Researcher: The target is a DNA methyltransferase from Pseudomonadota: MTAGYSQETLARAKSLRHALTDQEKKLWGALRDRRLGGFKFRKQQPIGPFIADFVCQDQRLIVEIDGSQHAESQTDTARDAFLNDKGYRVLRVWNNEVTGNLSGVLTAILAALSDPHPPIASQWAPPSP

The starting design is a 73-residue minibinder: MKSFEEYRKEFIEYAKKGAYALLQIAVDDMYREGFSKEEIIELLKEAYKKPKEKYRPQMRKGINYLIKKVEAQ

The predicted pose of the binder on its target:
């Protein structure tokens, strides 16, 4: 099977990896060095068996860039449950949002960073009576 | 504090333009402001119908996920 790989096929695979990292680079450029609201983010941080795309540890906020490659979200549900159990909130953003509406993405991240109560979308908590 | 109708317009706008990050925040804001889960789910179900073709599969999957999270509350 190795004899079936062409130079075009290998170049295409390499190009796909660079396209995915372009969105990560674009978002990281806005998050690094406390550029967003003075909050400290780190990239590609291990948390249990998972690697989180971006983490603000002080606010226990994880920001994940979700590509369109995965049609199924079952692994995302288990991943989110694990991270929520460890006290992290997960805000998921899409590649096309980072590319086409970075300001909206950053607005959402800032809102999440400023929220002292975990949002429904990232954590199970019964309402207070 | 936004009214129920102001949230309806936001949910629809965010669904149409593929603004999933902002939709997630709006769901959390509604919950924090004391809207019932039935009210939040109503708006999510309405928004489910609105994505432009470009965003439709991804946004519908995302909205279904949010409905599940709200129902589990």
């Amino acid at each position: 099977m190795t004899a079936g790989y062409s130079q075009e096929t290998l170049a295409r695979a390499k190009s796909l990896r660079h396209a995915l990292t372009d969105q990560e680079k674009k978002l990281w450029g806005a998050l690094r060095d406390r550029r967003l609201g003075g909050f400290k983010f780190r990239k590609q941080q291990p948390i249990g068996p998972f690697i989180a795309d971006f983490v603000c540890q002080d606010q226990r906020l994880i920001v994940e860039i979700d590509g369109s490659q995965h049609a199924e979200s079952q692994t995302d549900t288990a991943r989110d449950a694990f991270l929520n159990d460890k006290g992290y909130r997960v805000l998921r953003v899409w590649n096309n949002e980072v590319t086409g509406n970075l300001s909206g993405v950053l607005t959402a991240i800032l809102a999440a960073l400023s929220d002292p109560h975990p949002p429904i979308a990232s954590q199970w908590a019964p309402p207070s009576p | 504090m936004k009214s129920f109708e102001e949230y309806r317009k936001e949910f629809i706008e965010y669904a149409k333009k593929g603004a999933y990050a902002l939709l997630q925040i709006a769901v959390d804001d509604m919950y924090r402001e004391g809207f019932s889960k039935e009210e939040i789910i109503e708006l999510l179900k309405e928004a489910y119908k609105k994505p432009k073709e470009k965003y439709r599969p991804q946004m519908r999957k995302g909205i279904n996920y949010l409905i599940k999270k709200v129902e589990a509350q």

How does it sit?

Modeller: All structures and binding outcomes here are computational estimates, with no measurement behind them. The binder leads with helix 2: Leu22 and Ile25 lie against the target helix around Ala108, Gln24 hydrogen-bonds to the backbone of target Arg92, and Arg32 pairs with target Asp115. Binder Tyr20 joins Gln58 and Met59 from helix 4 around target Trp94.

Researcher: The first trial is Ile25→Trp/Arg32→Asn, replacing the residues against target Ala108, Ala112 and Asp115. What happens?

Modeller: Computed binding goes down sharply, with no reliable pose. Tryptophan may be too bulky against those alanines, though the salt bridge is removed too.

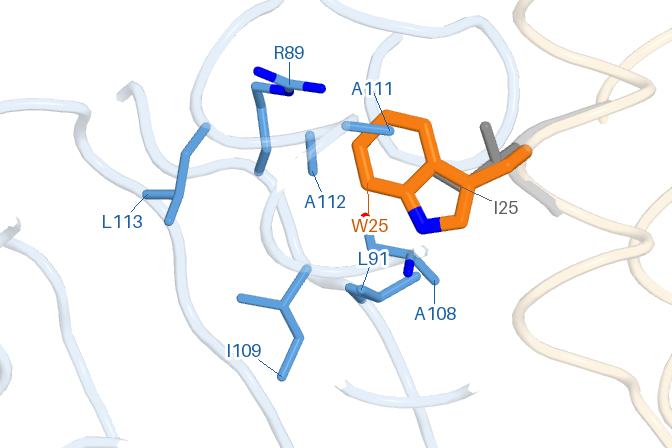
Ile25→Trp overlaid on the earlier pose near target Ala108 and Ala112, with the old side chain gray, the new one orange and target residues blue. Each close-up shows one of several predicted models, with close polar atoms joined by dashes; a bond that most other predictions lack is treated as absent in the text.

Researcher: What about Tyr7→Phe/Ile40→Val/Tyr65→Asp? Only Tyr65, in helix 4, has a consistent contact, a hydrogen bond to target Asp80.

Modeller: Predicted binding is stronger, and this becomes the baseline. None of the new residues holds the target steadily, but binder Asp28 gains a salt bridge to target Arg89, so the benefit may be indirect.

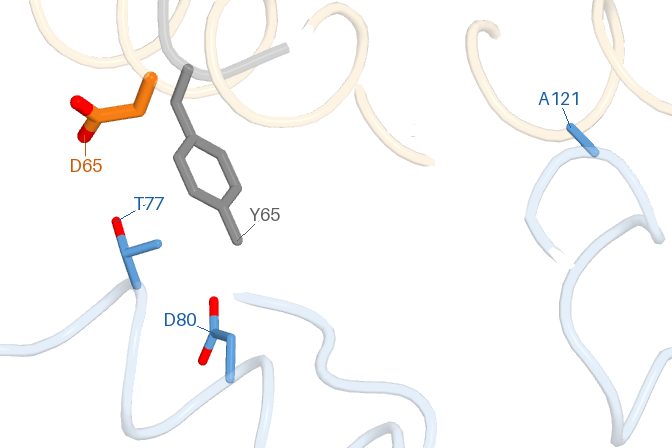
Tyr65→Asp near target Thr77 and Asp80.

Researcher: And Leu22→Glu/Gln24→Phe? Leu22 covers target Gly104, Thr107 and Ala108, while Gln24 meets target Leu91 and Arg92.

Modeller: The calculation strongly disfavors it and finds no dependable pose. Burying a charge and removing a hydrogen bond could each be costly.

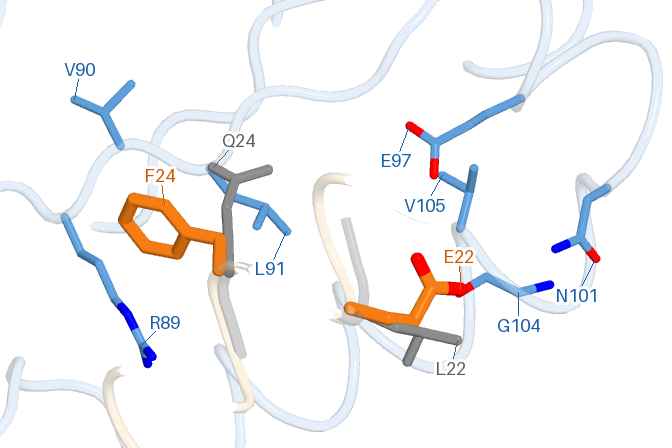
Leu22→Glu/Gln24→Phe overlaid on the earlier pose near target Leu91 and Gly104.

Researcher: How does Ala19→Ser/Asp28→Leu fare? Ala19, in a loop, grazes target Glu97, and Asp28 contacts target Arg89 and Pro119.

Modeller: Computed binding is about level, so the baseline stays. Binder Leu28, Gln24 and Tyr31 pick up contacts with target Trp124, perhaps offsetting the lost salt bridge.

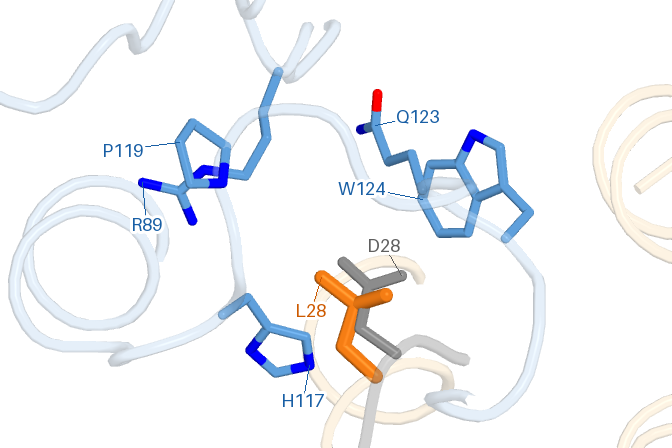
Asp28→Leu near target Arg89 and Trp124.

Researcher: Consider Ala21→Ile/Tyr31→Met, in helix 2. The Ala21 backbone hydrogen-bonds to target Glu97, and Tyr31 brushes target Ala121.

Modeller: Predicted affinity decreases greatly, and the pose is uncertain. A branched side chain at position 21 may prevent the close approach that the backbone bond needs.

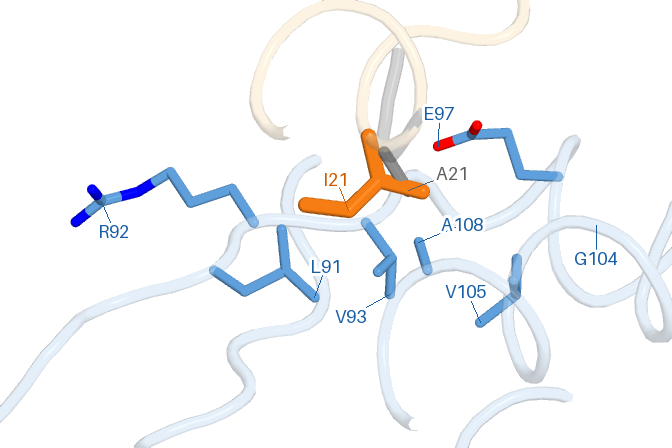
Ala21→Ile overlaid on the earlier pose near target Val93 and Glu97.

Researcher: In helix 4, what about Gln58→Leu/Lys69→Tyr? Gln58 touches target Trp94 and hydrogen-bonds to Asn96, while Lys69 pairs with target Asp80, near the like-charged Arg92.

Modeller: Predicted binding is far weaker, without a trustworthy pose. Losing both polar links may be responsible, but their effects cannot be separated.

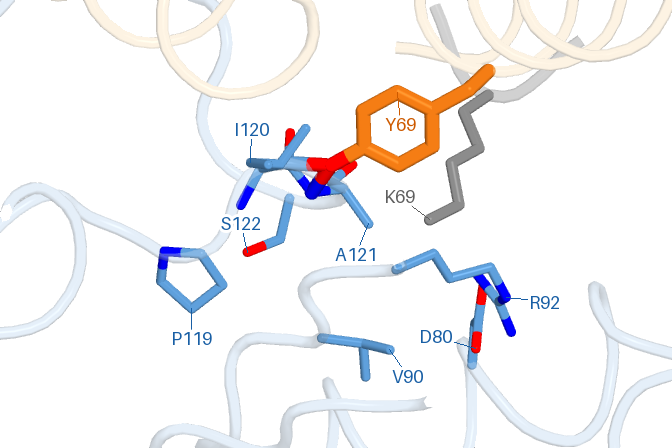
Lys69→Tyr near target Asp80 and Arg92.

Researcher: And Ile25→Val/Tyr31→Lys? Ile25 rests on target Ala108, Ala111 and Ala112, and Tyr31 still just reaches target Ala121.

Modeller: Computed binding goes up, giving a new baseline with a shifted pose. Val25 keeps target Ala108, and Lys31 lies along target Ser122, Gln123 and Trp124. Binder Lys37, Val40 and Val70 also gather on that tryptophan, while Lys69 loses its salt bridge and its like-charge neighbor. Covering the large ring plausibly helps, though neither mutation alone can be credited.

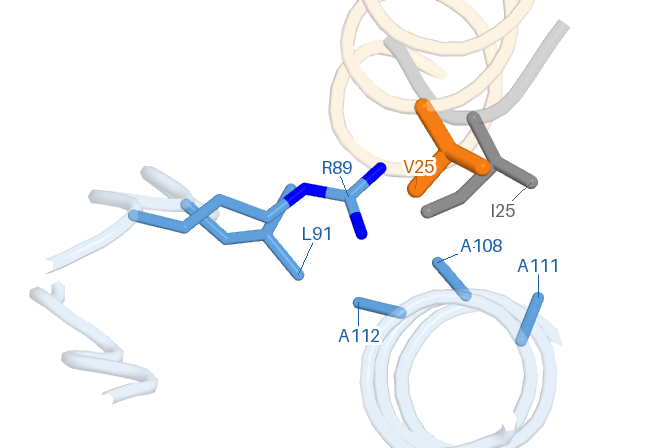
Ile25→Val near target Ala108, Ala111 and Ala112.

Researcher: What does Gln24→Asn/Lys37→Arg do? Gln24 bonds to the backbone of target Arg92, and Lys37, in helix 3, touches target Trp124.

Modeller: It is predicted to impair binding severely. Arg37 keeps its contact, but Asn24 only skims target Leu91 and Arg92. One carbon shorter, its amide probably cannot reach the strand's backbone.

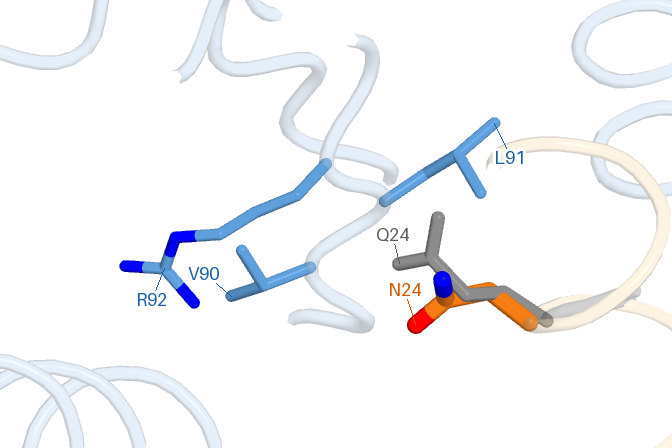
Gln24→Asn beside target Leu91 and Arg92.

Researcher: How about Val27→Ala/Glu39→Ser/Lys69→Arg? These lightly touch target Trp124, Ser128 and Val90, respectively.

Modeller: Predicted affinity hardly moves, and the baseline stays. Ala27 loses contact, Arg69 approaches the like-charged target Arg92, and binder Gln73 gains target Trp124. These peripheral changes may be minor or cancel out.

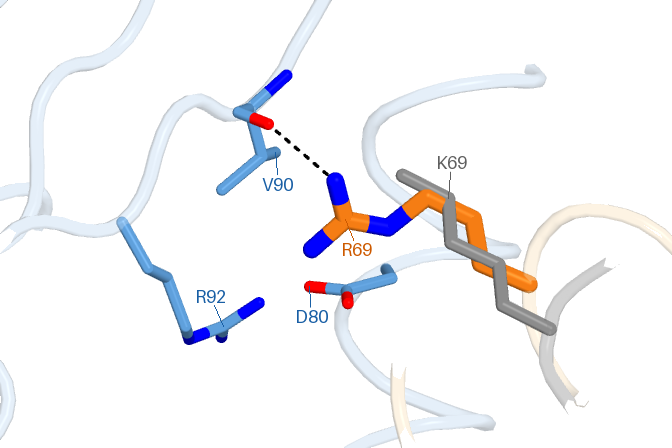
Lys69→Arg near target Val90 and Arg92.

Researcher: And Gln24→Met/Glu38→Gln? Gln24 holds the target strand, while Glu38, in helix 3, grazes target Pro127.

Modeller: Computed binding goes down steeply. Gln38 still grazes the proline, and Met24 lies against target Leu91 and Arg92 without the hydrogen bond. Filling the space is apparently no substitute for that bond.

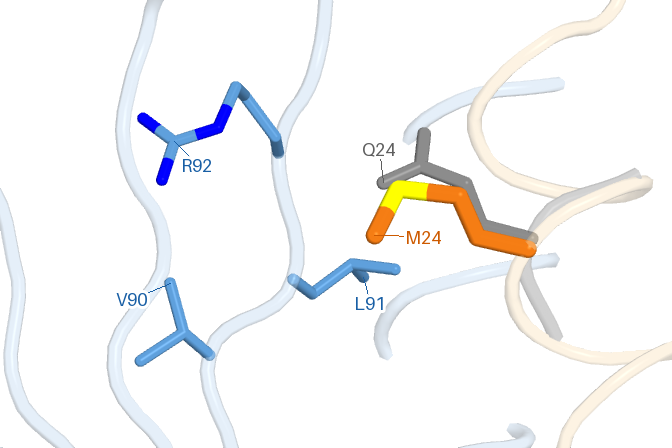
Gln24→Met beside target Leu91 and Arg92.

Researcher: Take Tyr20→Gln/Ser36→Glu. Tyr20 contacts target Trp94 and Glu97, and loop residue Ser36 skims target Trp124 through Pro127.

Modeller: Predicted binding is weaker. The binder sits differently, with Gln20 against target Arg35 and Glu36 making no lasting contact. The aromatic ring may help anchor the baseline pose.

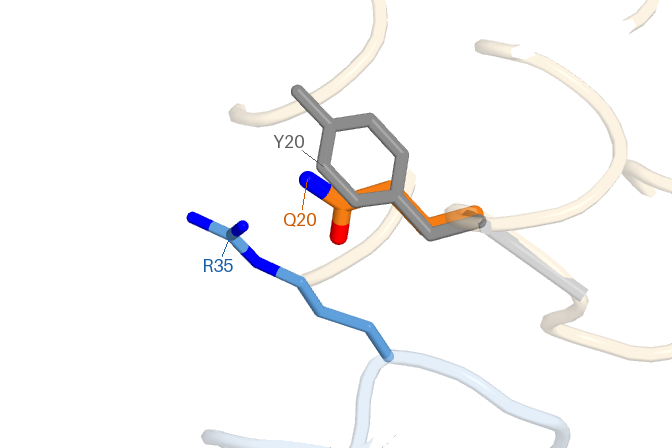
Tyr20→Gln near target Arg35, with the old binder overlaid on the new pose.

Researcher: What about Ala21→Ser/Asp28→Ser? Ala21 meets target Val93 and Glu97, and Asp28 forms a salt bridge with target Arg89.

Modeller: This is favored by the calculation and becomes the baseline. Ser21 keeps the alanine's contacts and adds a side-chain hydrogen bond to target Glu97. Ser28 gives up the bridge and only brushes target Asp115. A hydroxyl small enough to fit at position 21 is the likelier benefit.

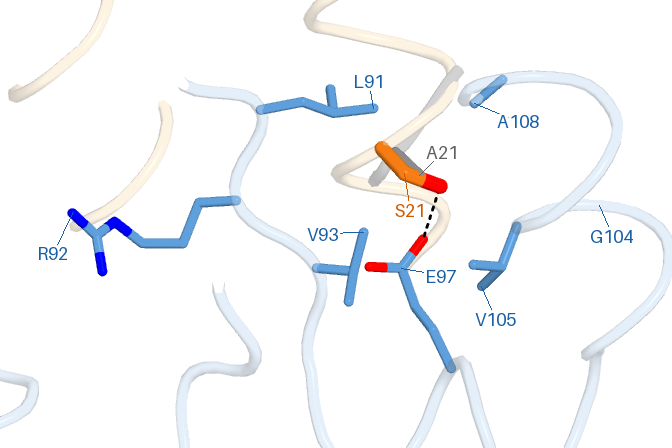
Ala21→Ser near target Val93 and Glu97.

Researcher: And Arg32→Asn/Glu53→Lys? Arg32 pairs with target Asp115, while Glu53, in helix 4, has no regular partner on the target.

Modeller: Computed binding is essentially unchanged, so neither mutation is kept. Asn32 hydrogen-bonds to the same aspartate, which seems an adequate replacement.

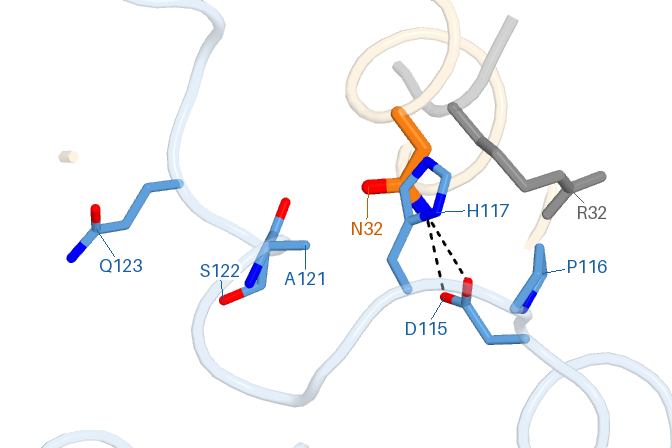
Arg32→Asn near target Asp115.

Researcher: How does Ser21→Ala/Arg32→Asn/Glu39→Gln compare? Ser21 bonds to target Glu97, Arg32 pairs with target Asp115, and Glu39 now lacks a stable contact.

Modeller: Predicted affinity decreases. Asn32 again bonds to the aspartate and Gln39 stays free, but Ala21 loses the side-chain bond. Since Asn32 is tolerated in the previous trial, this points to the serine hydroxyl.

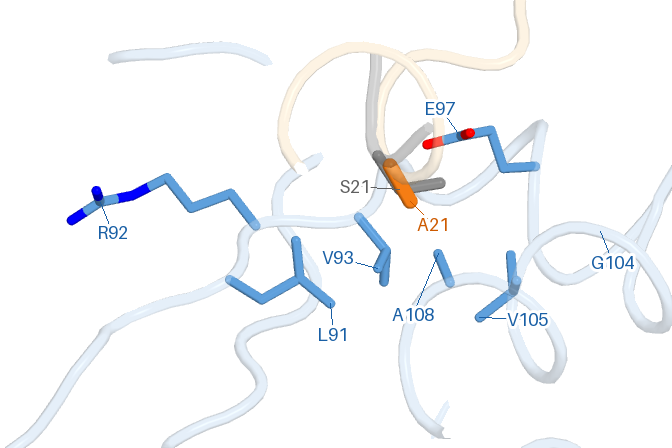
Ser21→Ala near target Val93 and Glu97.

Researcher: What of Arg32→Tyr/Gln58→Leu? Arg32 has its salt bridge, and Gln58 contacts target Trp94 and Asn96.

Modeller: It is disfavored by the calculation. Tyr32 rests on target His117 and Leu58 stays on target Trp94, but the polar links to target Asp115 and Asn96 vanish. Nonpolar contact apparently does not repay their loss.

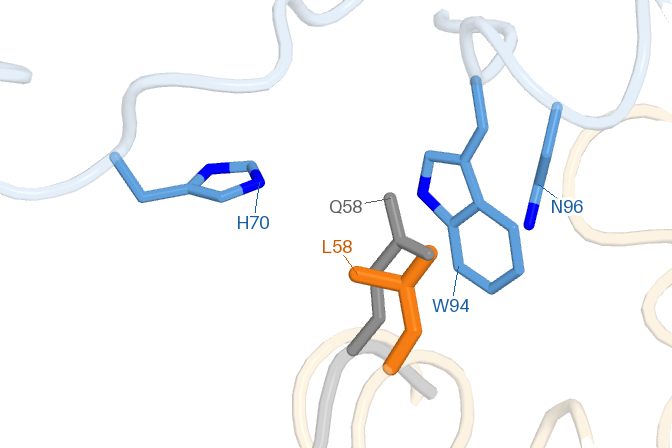
Gln58→Leu near target Trp94 and Asn96.

Researcher: And Leu22→Val/Val25→Tyr? Both face target Ala108, with Leu22 also covering target Gly104 and Thr107.

Modeller: Predicted binding is much weaker, and no convincing pose emerges. Tyrosine may crowd position 25, as suspected for tryptophan, while valine may underfill position 22.

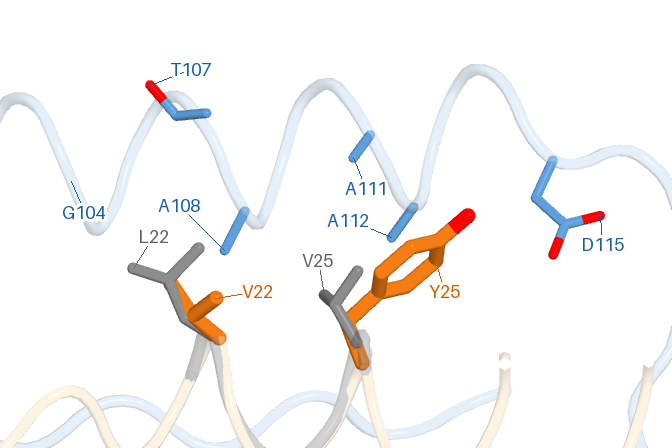
Leu22→Val/Val25→Tyr near target Gly104, Ala108 and Ala112.

Researcher: How about Lys17→Asn/Tyr20→Phe? Lys17, in helix 1, has no persistent contact, while Tyr20 leans on target Trp94.

Modeller: Computed binding holds steady, and the baseline stays. Asn17 remains free, and Phe20 preserves the ring contact and the backbone bond to target Glu97, suggesting that the tyrosine hydroxyl is dispensable.

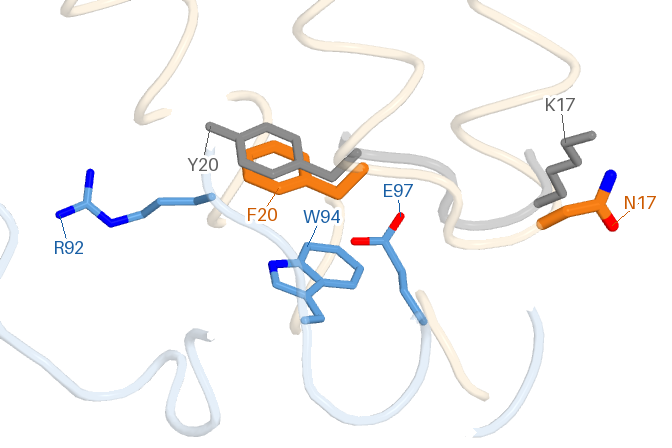
Lys17→Asn/Tyr20→Phe with target Trp94 and Glu97.

Researcher: And Leu22→Arg/Gln73→Ile? Leu22 sits on the target helix, and the terminal Gln73 brushes target Trp124.

Modeller: Predicted affinity decreases sharply. Ile73 settles against the tryptophan, but Arg22 keeps only target Gly104, losing Thr107 and Ala108. A long, charged side chain probably suits this largely nonpolar patch poorly.

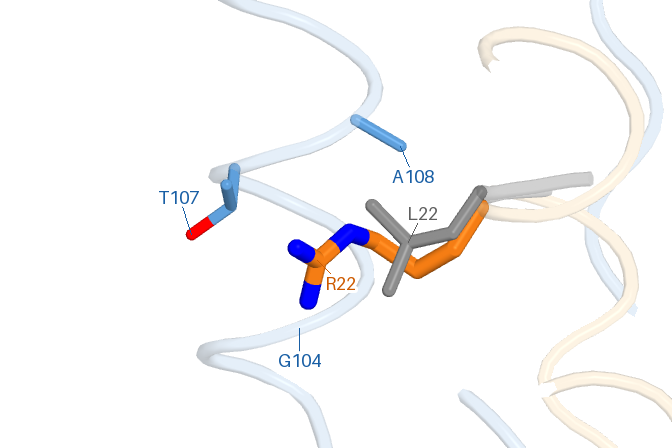
Leu22→Arg near target Gly104, Thr107 and Ala108.

Researcher: Which design is best overall?

Modeller: The one carrying Tyr7→Phe/Ala21→Ser/Ile25→Val/Asp28→Ser/Tyr31→Lys/Ile40→Val/Tyr65→Asp. Its predicted binding is far stronger than the starting design's, and its interface is modelled with confidence.

Its sequence is: MKSFEEFRKEFIEYAKKGAYSLLQVAVSDMKREGFSKEEVIELLKEAYKKPKEKYRPQMRKGINDLIKKVEAQ

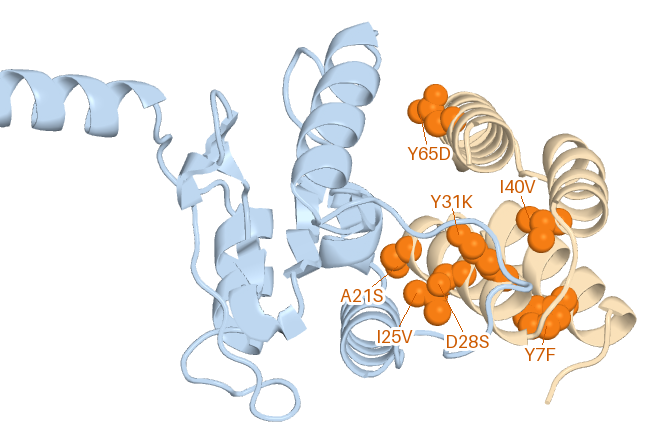
The final complex, with the target pale blue, the binder pale orange and side chains that differ from the start as orange spheres.

Researcher: What does this target want from a binder?

Modeller: The mutations come in groups, so individual preferences are inferred. On binder helix 2, the predictions favor an aromatic ring at 20 against target Trp94, a small hydrogen-bonding serine at 21 for target Glu97, and leucine at 22 with a compact aliphatic residue at 25 around target Ala108. Position 24 appears to need glutamine's length and amide to bond to the backbone of target Arg92.

Around that core, they favor arginine or asparagine at 32 for target Asp115, binder Gln58 and Met59 by target Trp94, and binder Lys31, Lys37, Val40 and Val70 around target Trp124. They disfavor designs with bulk at 21 or 25, a charged or shortened side chain at 22, no ring at 20, or nonpolar replacements for the glutamines at 24 and 58.